Target, a SKP1-like protein from Pentapetalae: MAKTVNLKSSDGHIFTVEEAVALKCHTIKNVVEDTGDDEVLLPKVNGKTLAKVMEYCEKHVKEPSGLDQKEVDEMKKWDMEFVDVDQAVLYDMLMAANYLSIAGLIELICMKAADMIRGKSPEQIREIFKIENDFTKEEEAKIRGENAWAFE

Starting design, a 92-residue minibinder: SAERALRMFERIIDAVEDEEVLEGAIELAFLGAENNEEPPFRLGLFILLREAEDPEAKEAIQEFIEAVEQDPEVLQQVREALREARRRRRRR

Computed backbone of the complex, before any changes:
């Protein structure tokens, strides 16, 4: 019988997945093997991102060596479509994939990002990845410090 | 220290600066670090680690990734060093 694992996201969403799917995540594999629990808390991944990451894991539960050429080609097409998302989703998935130790997903995200930056200028890269000047956070701290005296 | 973090970053630039993807990945990590945005910084470093062939470059990238994981303030230190270096360049 297929065993399931309950994954609880940082914001409390619960995902019931087959154990084989969950074990694609090295981080989850360690918890399941160490405790035998059927619920795994994932404090660093919200439900929206966890759903995306589990979708990848479900698609890739079969080892590549067990796929014929047609299945390999279909998987490559699926992968390209799966990471055809805006940069915010791509970042969220990268952080989650790193936390969960999903090497294949990290590789896929890096391949997508490499394609996006190929031949681009620094200004184009900033625009593509929506990299904002973080002086806003530093400036807020500076402004808050300058205004602290005024509020006493 | 911020100067140490910047020198580590400069080592990476010197070691891998010979392909469009590698140059773009360095710039992405640089922009992430400069603007205190962890996701683009990490993404740039992971791309560099994946694409770099030179063992020295891989070692430098790995050290940098580990430093950031051990102490999140390393990214802020790199940011401050980059801002100071930009001020110095403007004076020429």
């Amino acid at each position: 019988m297929a065993k399931t694992v309950n994954l609880k996201s940082s914001d409390g969403h619960i995902f019931t997945v087959e154990e084989a799917v969950a074990l694609k995540c090295h981080t989850i594999k360690n918890v399941v093997e160490d405790t035998g629990d059927d619920e795994v808390l994932l404090p660093k991944v919200n439900g929206k991102t966890l759903a995306k990451v589990m979708e990848y894991c479900e698609k890739h539960v079969k080892e590549p060596s067990g796929l014929d050429q047609k299945e390999v080609d279909e998987m490559k097409k699926w992968d390209m479509e799966f990471v055809d998302v805006d940069q915010a989703v791509l970042y969220d998935m990268l952080m989650a994939a790193n936390y969960l130790s999903i090497a294949g997903l990290i590789e896929l995200i890096c391949m997508k990002a490499a394609d996006m930056i190929r031949g681009k200028s620094p200004e184009q890269i900033r625009e593509i990845f929506k990299i904002e000047n973080d002086f806003t956070k530093e400036e807020e701290a500076k402004i808050r410090g300058e205004n602290a005296w005024a509020f006493e | 220290s911020a100067e140490r973090a910047l020198r580590m970053f400069e080592r990476i630039i010197d070691a891998v600066e010979d392909e469009e993807v590698l140059e773009g990945a360095i710039e992405l990590a640089f922009l992430g670090a400069e603007n205190n945005e962890e996701p683009p910084f990490r993404l740039g470093l992971f791309i560099l680690l994946r694409e770099a062939e030179d063992p020295e470059a891989k070692e430098a990238i790995q050290e940098f990734i580990e430093a950031v994981e051990q102490d999140p303030e390393v990214l802020q230190q790199v940011r401050e060093a980059l801002r100071e270096a930009r001020r110095r360049r403007r004076r020429r």

The site was a largely hydrophobic, helical surface of the target between Y91 and F129, with an adjoining loop around I131. Binder helix 2 laid V21, L28 and L31 along target A114, I125, F129 and I131. Binder helix 3 set P39 and P40 against target Y91, continued through L43, F46 and I47, and paired R50 with target E107. All structures and binding effects described here were computed rather than measured.

The first variant, E37->Q, raised predicted affinity over the starting design. This binder loop residue still lay against target I131, although its hydrogen bond to the backbone of target E132 was absent, and binder P39 gained contact with target M95. Removing a negative charge near the acidic target E132 and D134 may have helped. This variant became the reference, the best design so far, on which the next change was made.

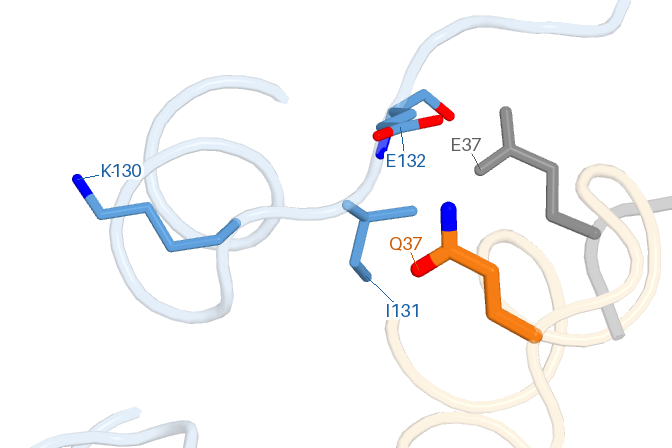
E37->Q near target K130, I131 and E132, with the old binder overlaid on the new pose, the old side chain gray, the new one orange and target residues blue. In every panel, a dashed line is a polar contact in that particular model; a bond that most other predictions lack is treated as absent in the text.

Our model estimated that R89->L boosted binding. Neither side chain at this helix 5 position touched the target steadily. Elsewhere, binder N35 lost its hydrogen bond to the target D134 backbone and binder E38 left target M95, so the contacts did not explain the gain. L89 was carried forward.

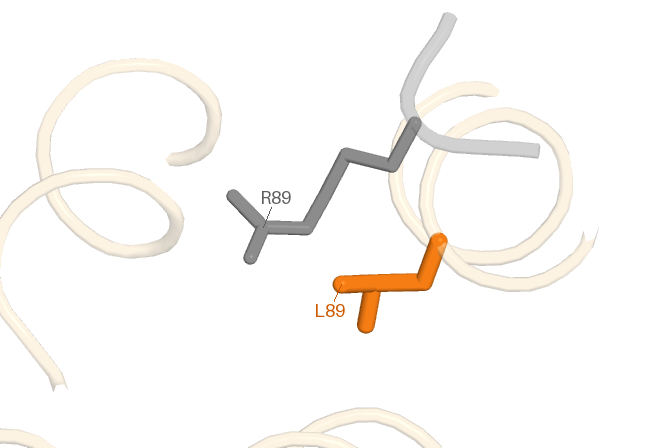
R89->L, with no target residue close enough to draw.

The predicted affinity conferred by L31->I trailed that of the reference. Isoleucine met target R126 and I131 as leucine had, and binder E38 picked up target W149. Branching next to the backbone may have suited helix 2 less well. L31 stayed.

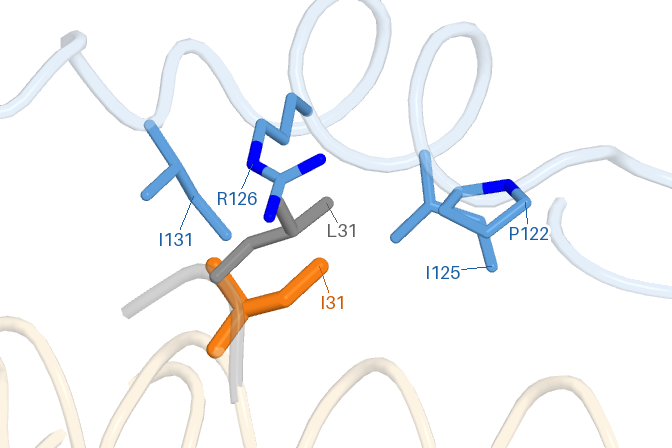
L31->I beside target P122, I125, R126 and I131.

Introducing R42->L into the binder left its modelled affinity about the same. Either side chain rested on target M95, suggesting that this helix 3 contact needed no charge. Binder E38 also reached M95, while I47 and R50 lost target I117 and C110, respectively. The change was not kept.

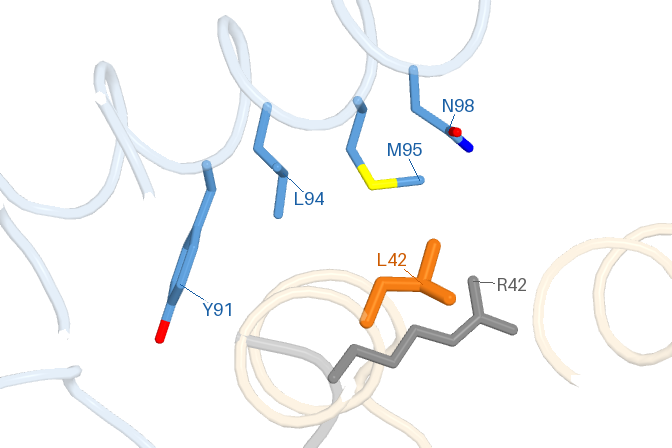
R42->L beside target Y91, L94, M95 and N98.

P39->F sharply lowered predicted affinity. Proline had touched target Y91, and phenylalanine extended to target Q87 and F129 as well, while binder R50 lost target C110. The broader contact may not have compensated for replacing a compact residue well suited to the first turn of helix 3. P39 was retained.

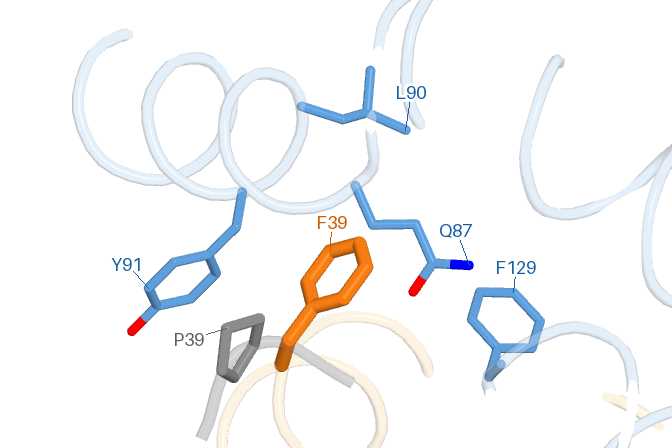
P39->F among target Q87, L90, Y91 and F129.

Our model estimated that V21->I with A57->V made little difference to binding. In helix 2, isoleucine covered the same target residues as valine, A114 and R118. Position 57 in helix 4 had no steady target contact before or after. Neither change was adopted.

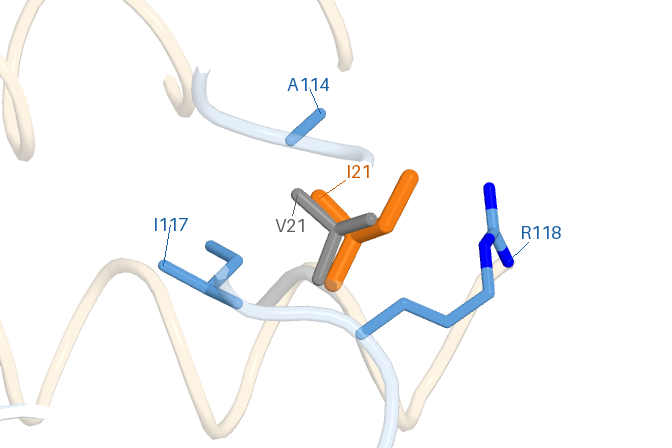
V21->I beside target A114, I117 and R118.

The computed affinity with L31->V fell below that of the reference. Valine kept target R126 and I131, while binder I47 lost target A114 and binder E38 gained target M95. Like isoleucine, valine is beta-branched, which supported the inference that leucine's shape or helix preference mattered here. The reference stood.

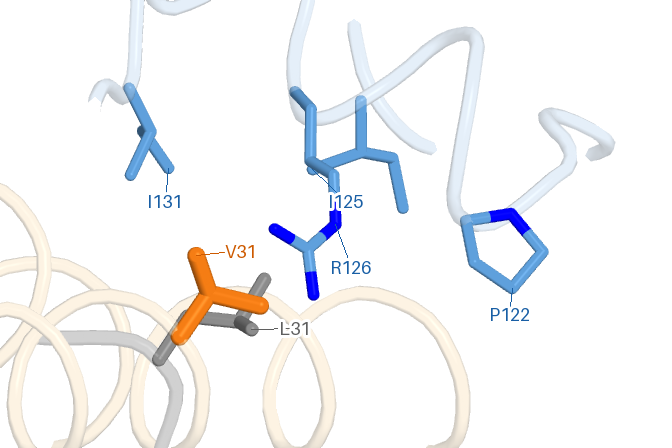
L31->V beside target P122, I125, R126 and I131.

Introducing E38->L and F64->M together increased predicted affinity. Neither position, in helices 3 and 4 respectively, held a steady target contact in the reference or the variant. The contacts thus offered no explanation, and neither change could be credited alone. Both joined Q37 and L89 in the reference.

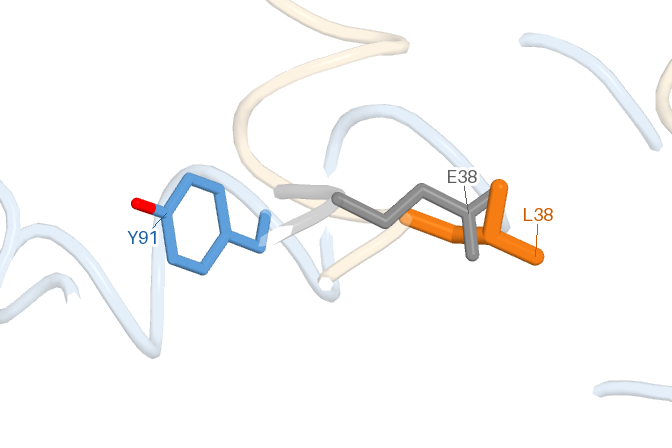
E38->L near target Y91.

Pairing Q37->K with P40->Y greatly lowered modelled affinity. In the reference, Q37 touched target I131 and hydrogen-bonded to the target E132 backbone; lysine traded these for a salt bridge with target D134. Tyrosine kept proline's contacts with target Y91 and I131 and added F129, but binder V21, R42 and L43 lost target A114, M95 and Y91, respectively. The bulky ring may have disturbed the packing, though this variant could not separate the two changes. Both were dropped.

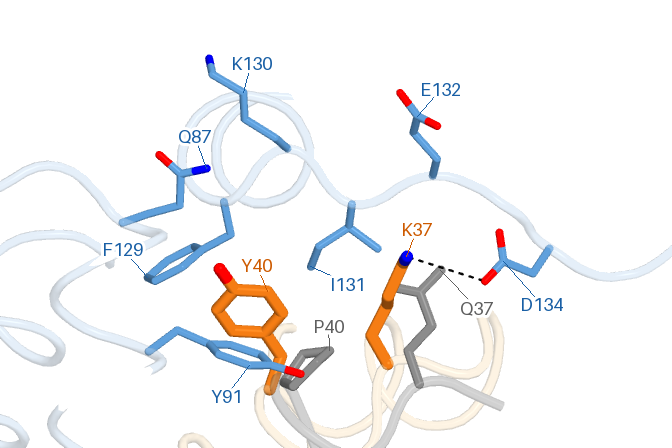
P40->Y and Q37->K with target Q87, Y91, F129, K130, I131, E132 and D134.

Our model estimated that I47->M diminished binding. Methionine kept target A113, A114 and I117 and added C110, but binder L28, L43 and R50 lost target I125, Y91 and M111, respectively. A longer side chain facing the small target alanines may have unsettled the surrounding interface. I47 stayed.

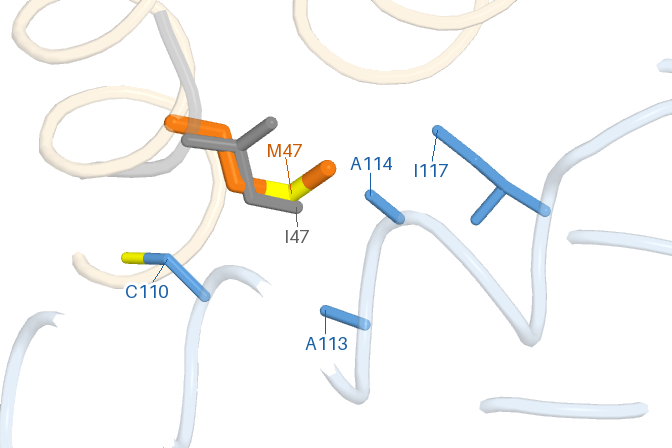
I47->M against target C110, A113, A114 and I117.

The predicted affinity conferred by P40->Y alone trailed the reference by a wide margin. Tyrosine kept target I131 and reached Q87 and F129, but both it and binder L43 lost target Y91. This change was therefore damaging without K37, perhaps because the ring could not fit where proline sat between target Y91 and I131. It was discarded.

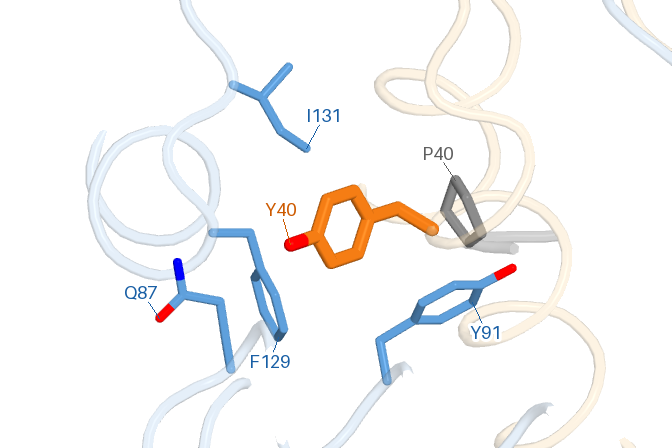
P40->Y among target Q87, Y91, F129 and I131.

Introducing V21->M decreased the binder's computed affinity. Methionine reached beyond target A114 to I117 and R118, and binder N35 gained a backbone hydrogen bond with target D134. However, binder E20 lost target R118 and binder I47 lost target I117. The longer chain may have displaced its neighbors in a way that isoleucine had not. V21 remained.

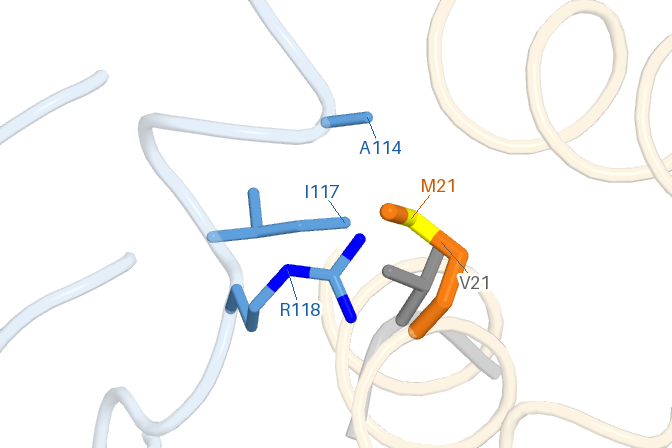
V21->M beside target A114, I117 and R118.

R79->Q kept predicted affinity essentially unchanged. This helix 5 position made no lasting target contact with either side chain, although binder I47 lost target A114. The change was not carried forward.

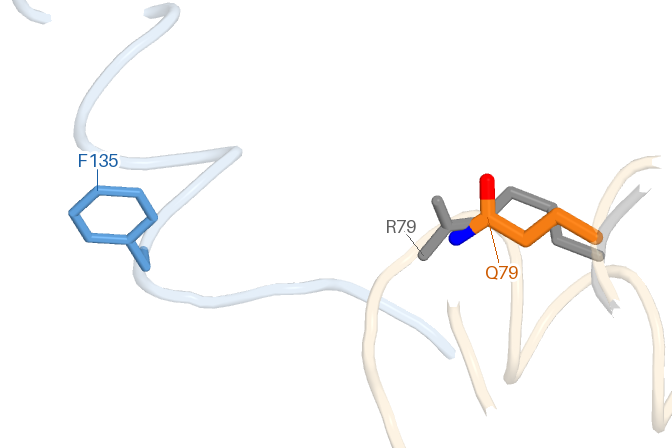
R79->Q with target F135.

Our model estimated that G24->S with P40->L greatly diminished binding. Glycine in helix 2 had only grazed target I117 and I125, whereas serine pressed against I117 and hydrogen-bonded to the target backbone at I117 and G119. Leucine added target F129 to proline's contacts. The binder shifted, however, and its Q37 and I47 lost target I131 and I117, respectively. Added bulk at either position could have been responsible, and neither change was kept.

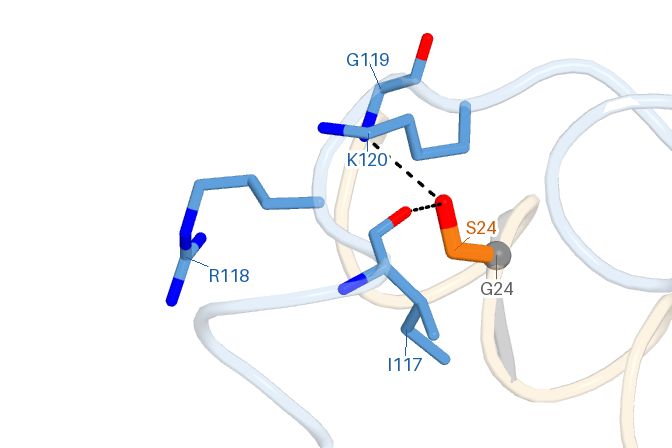
G24->S near target I117, R118, G119 and K120, with the old binder overlaid on the new pose.

The modelled affinity conferred by L31->V with P40->V fell far short of the reference. V40 still touched target Y91 and I131, but the binder moved on the site. Its residues 28 and 31 lost target I125, and N35 and Q37 lost target I131. L31->V alone had cost less in an earlier reference, suggesting that even a small replacement for P40 added to the harm. The pair was dropped.

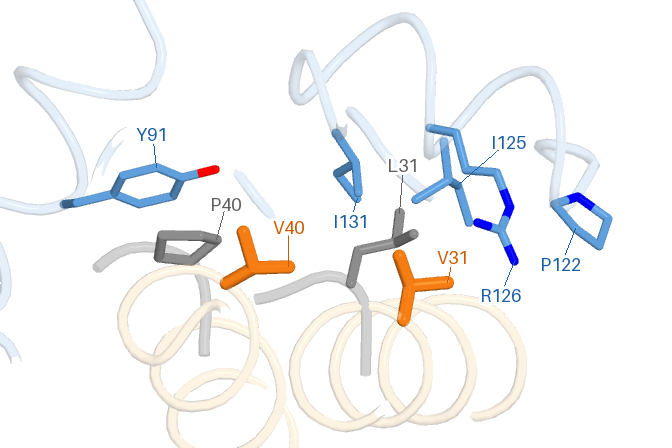
L31->V and P40->V with target Y91, P122, I125, R126 and I131.

Introducing L28->M left expected affinity about where it was. Methionine lay on target I125 and F129 just as leucine had, so this patch appeared to accept either hydrophobic side chain. The reference kept L28.

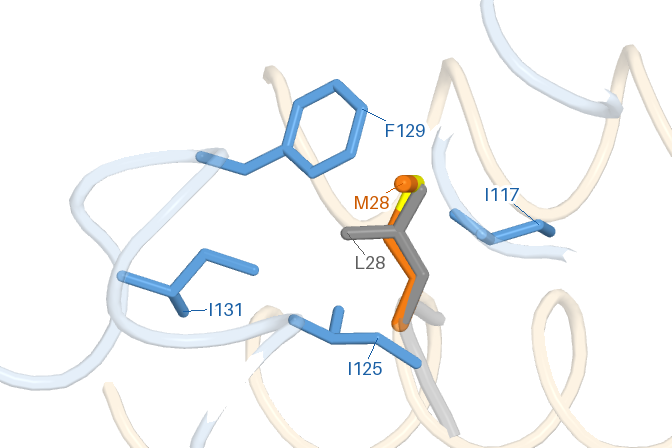
L28->M among target I117, I125, F129 and I131.

P40->L on its own lowered predicted affinity steeply. Leucine kept target Y91 and I131, but the binder settled differently. Despite new contacts elsewhere, its V21, L31 and Q37 lost target A114, I125 and I131, respectively. Together with the other replacements here, this suggested that proline's compact, rigid ring seated the start of helix 3 and the preceding loop. P40 was retained.

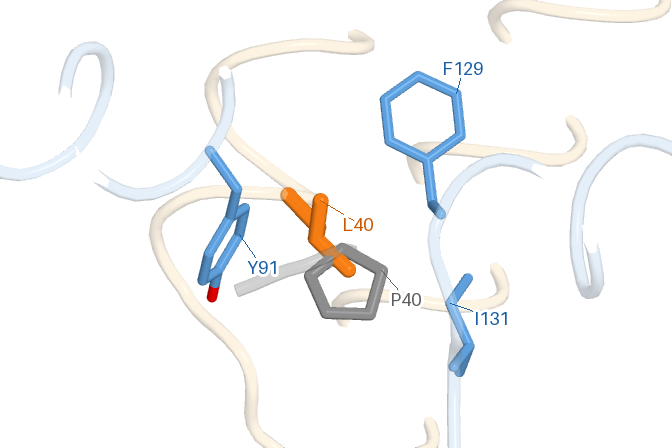
P40->L beside target Y91, F129 and I131.

Our model estimated that A60->E did not appreciably change binding. Neither alanine nor glutamate at this helix 4 position engaged the target steadily, and binder I47 lost target A114 without evident cost. The reference was left as it was.

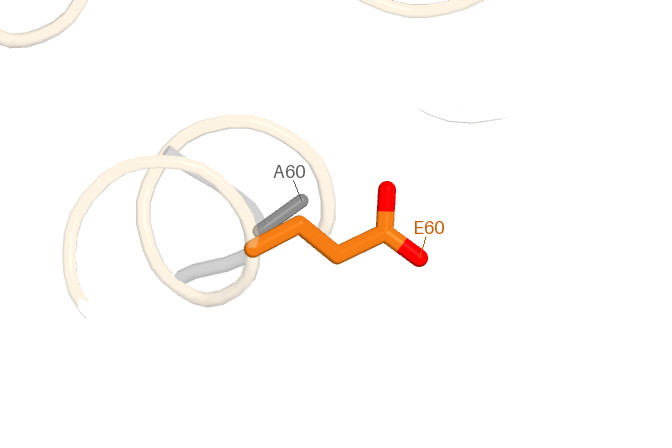
A60->E, with no target residue close enough to draw.

The best design overall carried E37->Q, E38->L, F64->M and R89->L. Its predicted binding was far better than that of the start, and its interface was modelled with confidence.

Final design: SAERALRMFERIIDAVEDEEVLEGAIELAFLGAENNQLPPFRLGLFILLREAEDPEAKEAIQEMIEAVEQDPEVLQQVREALREARRRLRRR

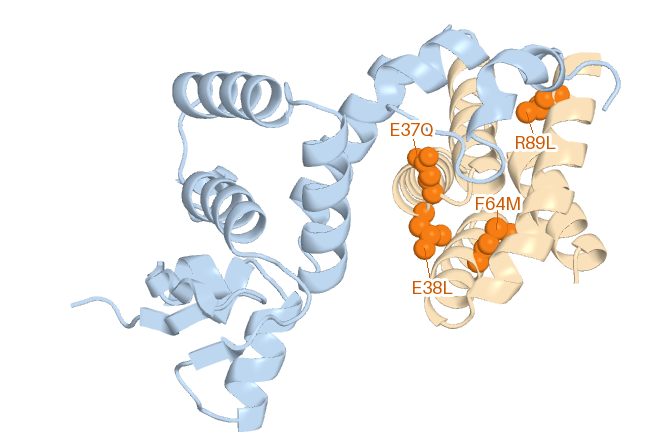
The whole final complex, with the target pale blue, the binder pale orange and the side chains that differ from the start as orange spheres.

The predictions favored a closely fitted hydrophobic face on binder helices 2 and 3. On helix 3, that meant proline at 39 and 40 against target Y91, with P40 also meeting target I131, and isoleucine at 47 over target A113, A114 and I117. Binder L43 and F46 covered the patch around target L94, and R50 formed a salt bridge with target E107, though these were never varied. On helix 2, the predictions preferred leucine at 31 and accepted valine or isoleucine at 21 and leucine or methionine at 28. In the binder loop, neutral glutamine at 37 was favored over glutamate beside the target's acidic loop. L89 and the L38 and M64 pair also helped, for reasons the contacts did not reveal.

The predictions argued most strongly against replacing either proline, and also against beta-branched residues at 31 and methionine at 21 or 47. Larger side chains often reached more of the target while existing contacts were lost elsewhere, so preserving the fit of the whole face appeared to matter more than extending any one residue.